User: The target is the MarR family protease production transcriptional regulator HPr.

Target sequence: MDSIQTHKLMNYMRGTYKVLENEWQKNAREIGLTQAEQHVMWIVYLEEEVTITRVSEIGLWDVSTVMQVLKRLKNKLFVKLDKKANDRRVSYVTLTEEGHHKVEASTQYSYAVMNYLDEYRSKSAENAEFLDAMYEFQMEFNQHFHGSEFVKWVERKQVLTT

Starting minibinder: GEELSRLLDKFADYANSWFQRVLVRRYQAAVAAGDPRTARRVAKRLVRQLRRTLRLGDLTPGQIADVRRALRLLQEVAASQ

Co-folded model of the target and the binder:
């Protein structure tokens, strides 16, 4: 792949991510959070109780970034950090009652990108096949760059508690 | 037919993958609707997904046998017409 073709691909990938980033920021702003804060809270919500290291692994952030975000969320009274008597070297994260309410409110947001993909799929069988191939490509791509445990977490059956 | 449907129901139970469960449902819906073109297209995607599952090595021996049998039946569907 020559450099011109490479730059075209990278620009489209960046443009695609900017749509996702913008939608996440809008969802987060509707509930008074930054995108990173909402994303961390979403991970804690699905895990129910989770180590800081586990949040770092799932969220693809370094631990220092996670700790900075958690400090802001703790100051906002959306999370708690605790150590257990049986292993005081490990900090666990849980949501407060207000944190739970914030995450649940964010699930009401309608992502324009998802509506676009639904319409795209409905236009033809070829479009539907392409989206399935693209999803599978994302599984392989993310496994290569982030490892199989990240993909397993994304794909794992997760029950939302209400 | 019936054997493939049973194997896919079992697979959807233990695969623990949202995408693979979606594909199973789409395949079964296409069969129920009498839409063989859609069934073949989804079967081709399921063949790739079952191969991925075997490659990951997270299955019991009984699950491996079931997945291999489903794979052969799906390949027959994918190759039809």
């Amino acid at each position: 792949m020559d450099s011109i073709q490479t730059h075209k691909l990278m620009n489209y990938m960046r443009g695609t991510y900017k749509v996702l980033e913008n939608e996440w920021q809008k969802n987060a702003r509707e509930i008074g959070l930054t995108q990173a804060e909402q994303h961390v809270m979403w991970i804690v919500y699905l895990e129910e109780e989770v180590t800081i290291t586990r949040v770092s692994e799932i969220g693809l952030w370094d631990v220092s970034t996670v700790m900075q975000v958690l400090k802001r969320l703790k100051n906002k009274l959306f999370v708690k950090l605790d150590k257990k008597a049986n292993d005081r070297r490990v900090s666990y994260v849980t949501l407060t009652e207000e944190g739970h309410h914030k995450v649940e409110a964010s699930t009401q947001y309608s992502y324009a990108v998802m509506n676009y993909l639904d319409e795209y799929r409905s236009k033809s069988a070829e479009n539907a096949e392409f989206l399935d191939a693209m999803y599978e490509f994302q599984m392989e791509f993310n496994q290569h760059f982030h490892g199989s445990e990240f993909v397993k977490w994304v794909e794992r059956k997760q029950v939302l508690t209400t | 037919g019936e054997e493939l449907s049973r194997l896919l129901d079992k697979f959807a139970d233990y695969a623990n993958s949202w995408f693979q469960r979606v594909l199973v449902r789409r395949y079964q819906a296409a069969v129920a609707a009498g839409d063989p073109r859609t069934a073949r297209r989804v079967a081709k995607r399921l063949v790739r997904q079952l191969r991925r599952t075997l490659r990951l090595g997270d299955l019991t021996p009984g699950q491996i046998a079931d997945v291999r049998r489903a794979l052969r039946l799906l390949q027959e569907v994918a190759a039809s017409q």

All structures and effects discussed here are predicted, and none is measured.

Does the replacement R52W leave binding intact?

Expert: Yes, and it is predicted to improve it. In the binder's third helix, R52 lies against target M139, forms a salt bridge with E140 and hydrogen-bonds to Q143. Tryptophan keeps the M139 contact and the hydrogen bond while spreading its ring over Q143 and V151, which probably suits this partly nonpolar patch. Target E140 loses binder R52 and R55 as partners but gains R48. This candidate becomes the working design.

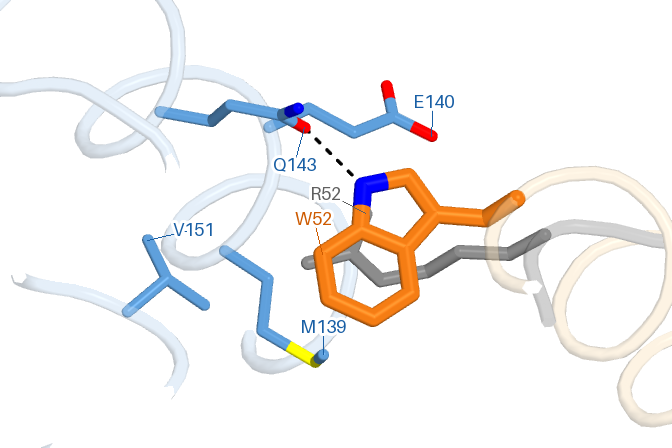
R52W near target M139, E140, Q143 and V151, with the old side chain gray, the new one orange and target residues blue. These views use one predicted model apiece and draw its polar contacts as dashes; the text counts only contacts that most of the models share.

User: What's the effect of D58S on binding?

Expert: Negative, by prediction. The binder's loop residue D58 forms salt bridges with target K152 and R156, whereas serine only grazes K152. A negative charge seems useful beside these basic residues, so D58 stays.

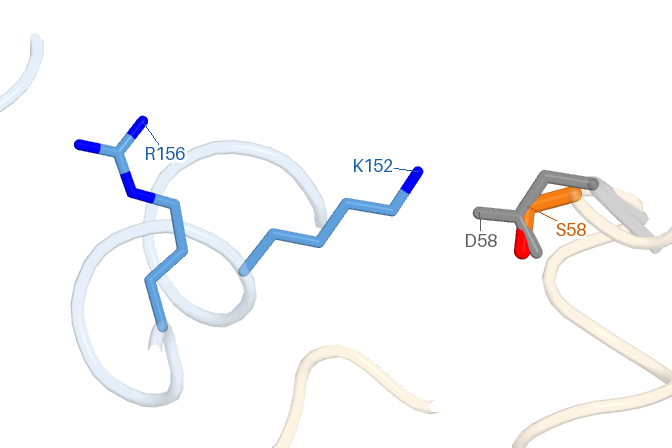
D58S with target K152 and R156.

User: Assess whether W18Y damages binding.

Expert: It does; modelled binding suffers badly. W18, in the binder's second helix, rests against target Y135 while its backbone hydrogen-bonds to E155. Tyrosine preserves the backbone bonding but loses the Y135 contact, a likely cause of the drop. Binder S17 also stops leaning on target E155, and a new contact between binder R21 and target K157 does not compensate.

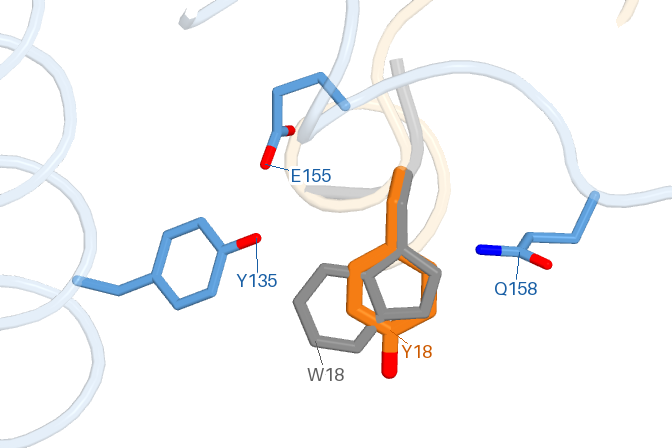
W18Y with target Y135, E155 and Q158.

User: Suppose Q49S is introduced. What happens to binding?

Expert: It is expected to weaken sharply. Q49, in the binder's third helix, hydrogen-bonds to target E136. With serine, the candidate has no reliable placement on the target, so its contacts are unknown. Serine may simply be too short to stand in for glutamine.

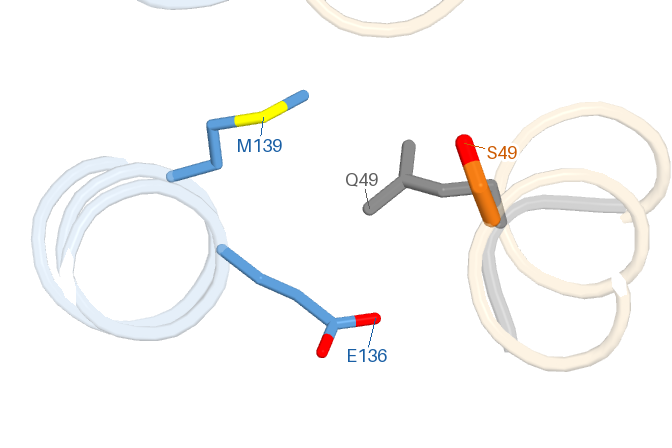
Q49S with target E136 and M139.

User: Is it true that L50V leaves binding unaffected?

Expert: No, predicted binding rises. Neither leucine nor valine at this third-helix position touches the target consistently, so the contacts don't explain the gain. The working design now carries R52W+L50V.

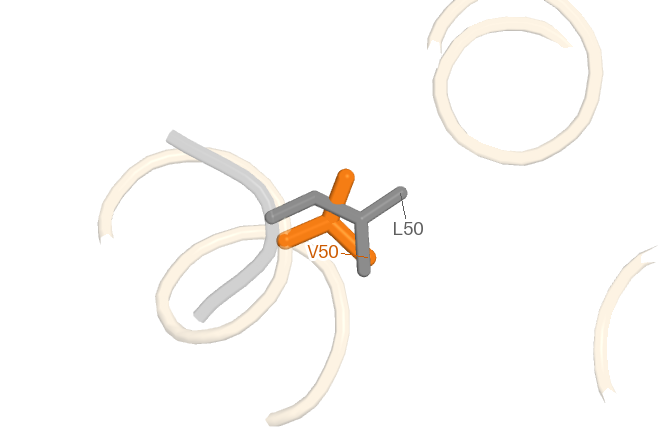
L50V, with no target residue close enough to be drawn.

User: Does binding get worse or better with F19Y?

Expert: Worse, the prediction says. From the binder's second helix, F19 nestles among target D132, Y135, E136 and M139, and its backbone bonds to E155. Tyrosine keeps most of this and adds a hydrogen bond to E136, but leaves D132.

Binder R45 and R48 stop packing against target E136, and binder Q49 loses its bond to it. Binder R41 and R45 instead gain contacts with target E129, and R45 with D132. The added hydroxyl plausibly disturbs the network around E136 more than it helps, so F19 stays.

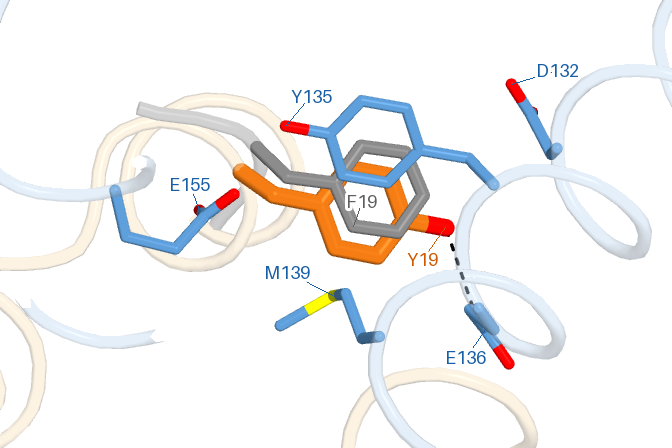
F19Y with target D132, Y135, E136, M139 and E155.

User: Does R26F leave binding intact?

Expert: No, it severely impairs computed binding. R26, in the binder's second helix, forms a salt bridge with target D132 while sitting near the like charge of target R121. Phenylalanine loses the bridge and only brushes R121, although binder D58 gains a bridge to target R156. A bulky nonpolar ring may be a poor match for these charged surroundings.

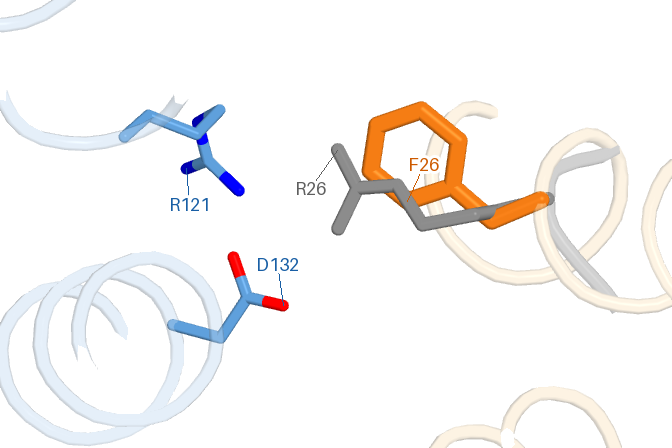
R26F with target R121 and D132.

User: What is the effect of W18I on binding?

Expert: Negative, and the predicted loss is large. Where tryptophan lies on target Y135 and bonds through its backbone to E155, isoleucine leaves the candidate without a dependable bound arrangement. A short, branched side chain probably cannot replace the broad aromatic face.

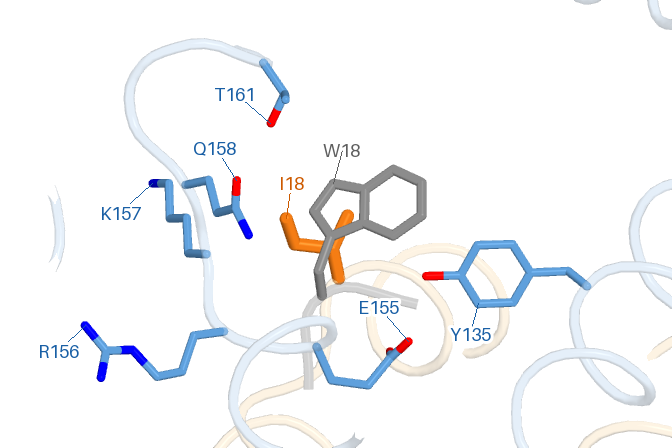
W18I with target Y135, E155, R156, K157, Q158 and T161.

User: Assess whether Q49N harms binding.

Expert: It does; binding is predicted to suffer greatly. In the working design, Q49 both hydrogen-bonds to target E136 and touches M139. Asparagine, one methylene shorter, keeps the bond but loses M139. Binder R48 also stops packing against target E136, while binder R45 picks up target D132. Together with the serine result, this suggests that glutamine's reach matters and that the hydrogen bond alone is not enough.

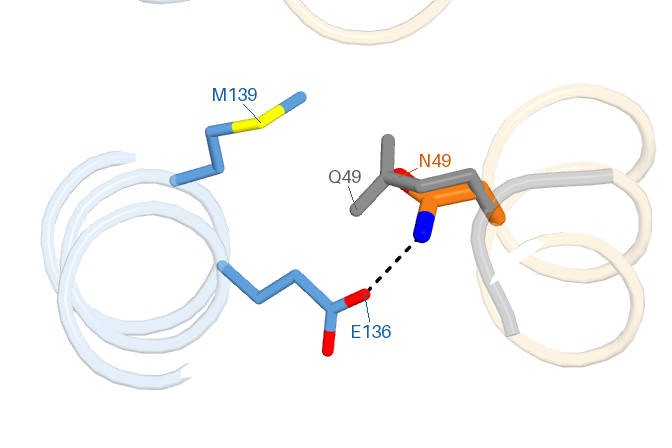
Q49N with target E136 and M139.

User: Suppose the binder carries W18F. How does it fare?

Expert: Its modelled binding weakens. Like tryptophan, phenylalanine contacts target Y135 and keeps the backbone bonds to E155, and it also presses against E155. Binder S17 loses its own packing there, while binder N16 gains a bond to the backbone of target K157. Keeping Y135 may be why this costs less than tyrosine or isoleucine, but the larger ring of W18 appears to fit best and is retained.

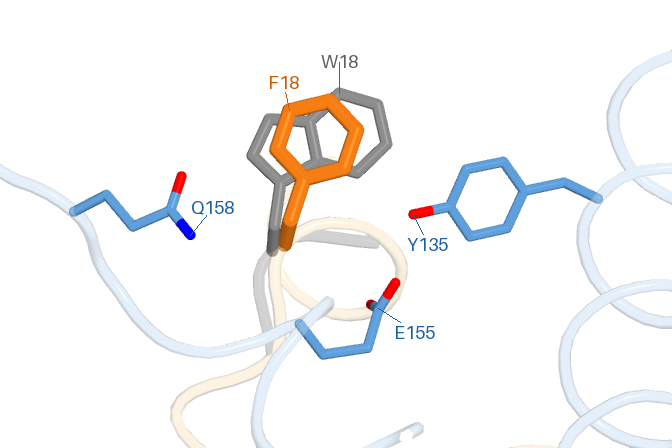
W18F with target Y135, E155 and Q158.

User: Is it true that S17K makes no difference to binding?

Expert: No, binding is expected to drop steeply. S17, in the loop before the binder's second helix, sits against target E155 and hydrogen-bonds to it. The lysine candidate cannot be placed on the target with any certainty. Although lysine could in principle pair with glutamate, it may be too long for this spot, or be repelled by target K152 and R156.

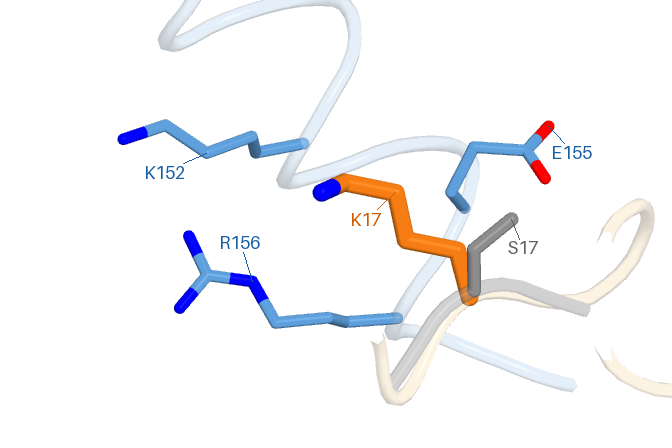
S17K laid onto the earlier design's pose, with target K152, E155 and R156.

User: Is binding worse or better with L56P?

Expert: Far worse, by prediction. L56, late in the binder's third helix, only skims target Q143, S148 and K152, and proline makes no lasting contact. Elsewhere, binder W52 loses its bond to target Q143 and its contact with V151, and binder S17 its packing on target E155. Proline lacks the backbone NH used in helical hydrogen bonds, so it may distort the segment that positions W52.

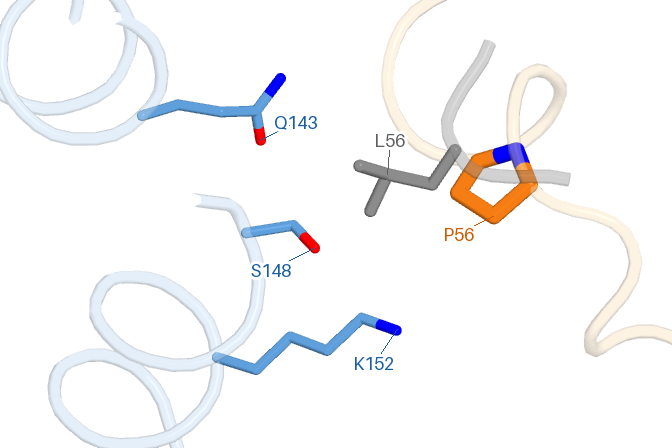
L56P with target Q143, S148 and K152.

User: Does binding stay intact with R26D?

Expert: Yes, predicted binding is essentially untouched. Aspartate has no persistent target contact, so both arginine's bridge to target D132 and its unfavorable closeness to target R121 disappear, perhaps offsetting each other. Losing the bridge therefore cannot by itself explain R26F, where the ring is the likelier problem. The working design keeps R26.

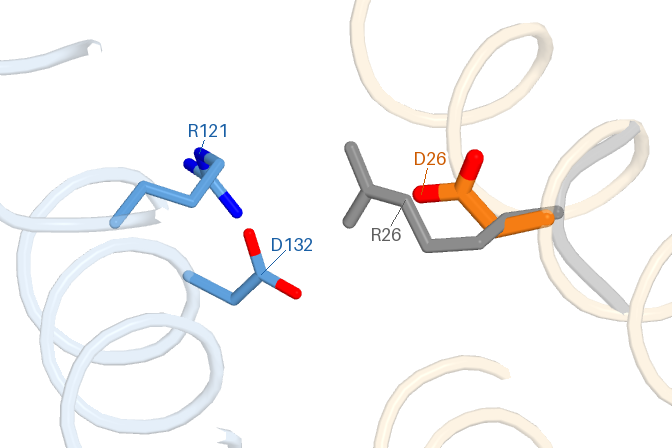
R26D with target R121 and D132.

User: What's the effect of F19V?

Expert: Negative, and heavily so, as computed. Binder F19 spans target D132, Y135, E136 and M139, while the valine candidate yields no trustworthy complex. Valine is probably too small to cover that surface. Given the tyrosine result, the site seems to favor an aromatic ring without a polar tip, and F19 stays.

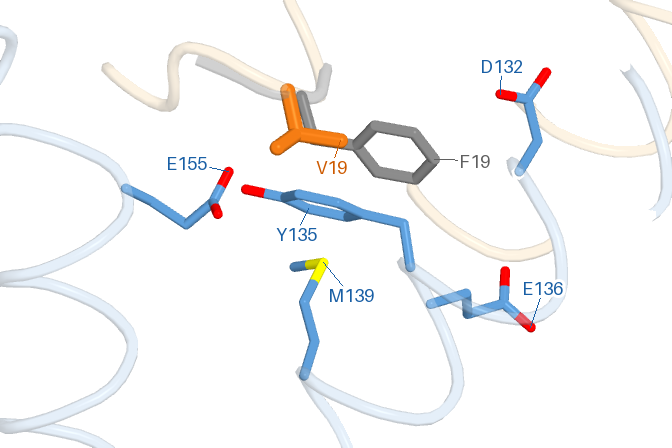
F19V laid onto the earlier design's pose, with target D132, Y135, E136, M139 and E155.

User: Assess whether R21D damages binding.

Expert: It doesn't; predicted binding improves. In the working design, R21 on the second helix has no stable partner on the target. Aspartate settles against target K157 and forms a salt bridge with it. The backbone of binder A12 also gains a hydrogen bond to K157, and binder N16 bonds to that lysine's backbone, though binder S17 loses its packing on target E155. Reversing the charge probably helps hold K157 against the binder. The replacement joins the working design.

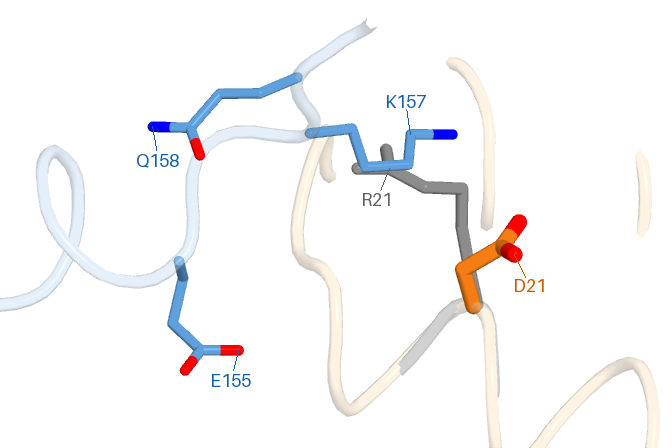
R21D with target E155, K157 and Q158.

User: Which design is best overall, and what does this target want from a binder?

Expert: The best carries R21D+L50V+R52W and is predicted to bind far better than the start.

Final sequence: GEELSRLLDKFADYANSWFQDVLVRRYQAAVAAGDPRTARRVAKRLVRQVRWTLRLGDLTPGQIADVRRALRLLQEVAASQ

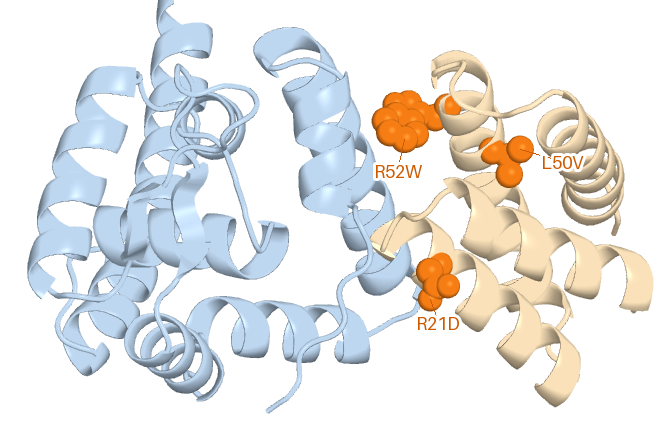
The whole final complex, with the target pale blue, the binder pale orange and side chains that differ from the start as orange spheres.

The predictions favor aromatic binder residues: W18 against target Y135, F19 across D132, Y135, E136 and M139, and W52 over M139, Q143 and V151. They also favor a small polar S17 beside target E155 and the full reach of Q49 toward target E136 and M139.

Around these, charges are complementary. Binder D21 and D58 meet target K157 and K152, while binder R41, R45 and R48 face the target's acidic E129, E136 and E140. Valine is preferred to leucine at binder position 50, for reasons the contacts don't reveal.

In the binder, the predictions argue against smaller side chains at 18 and 49, tyrosine or valine at 19, lysine at 17, proline at 56 and losing the charge at 58. Position 26 tolerates arginine or aspartate, but not phenylalanine.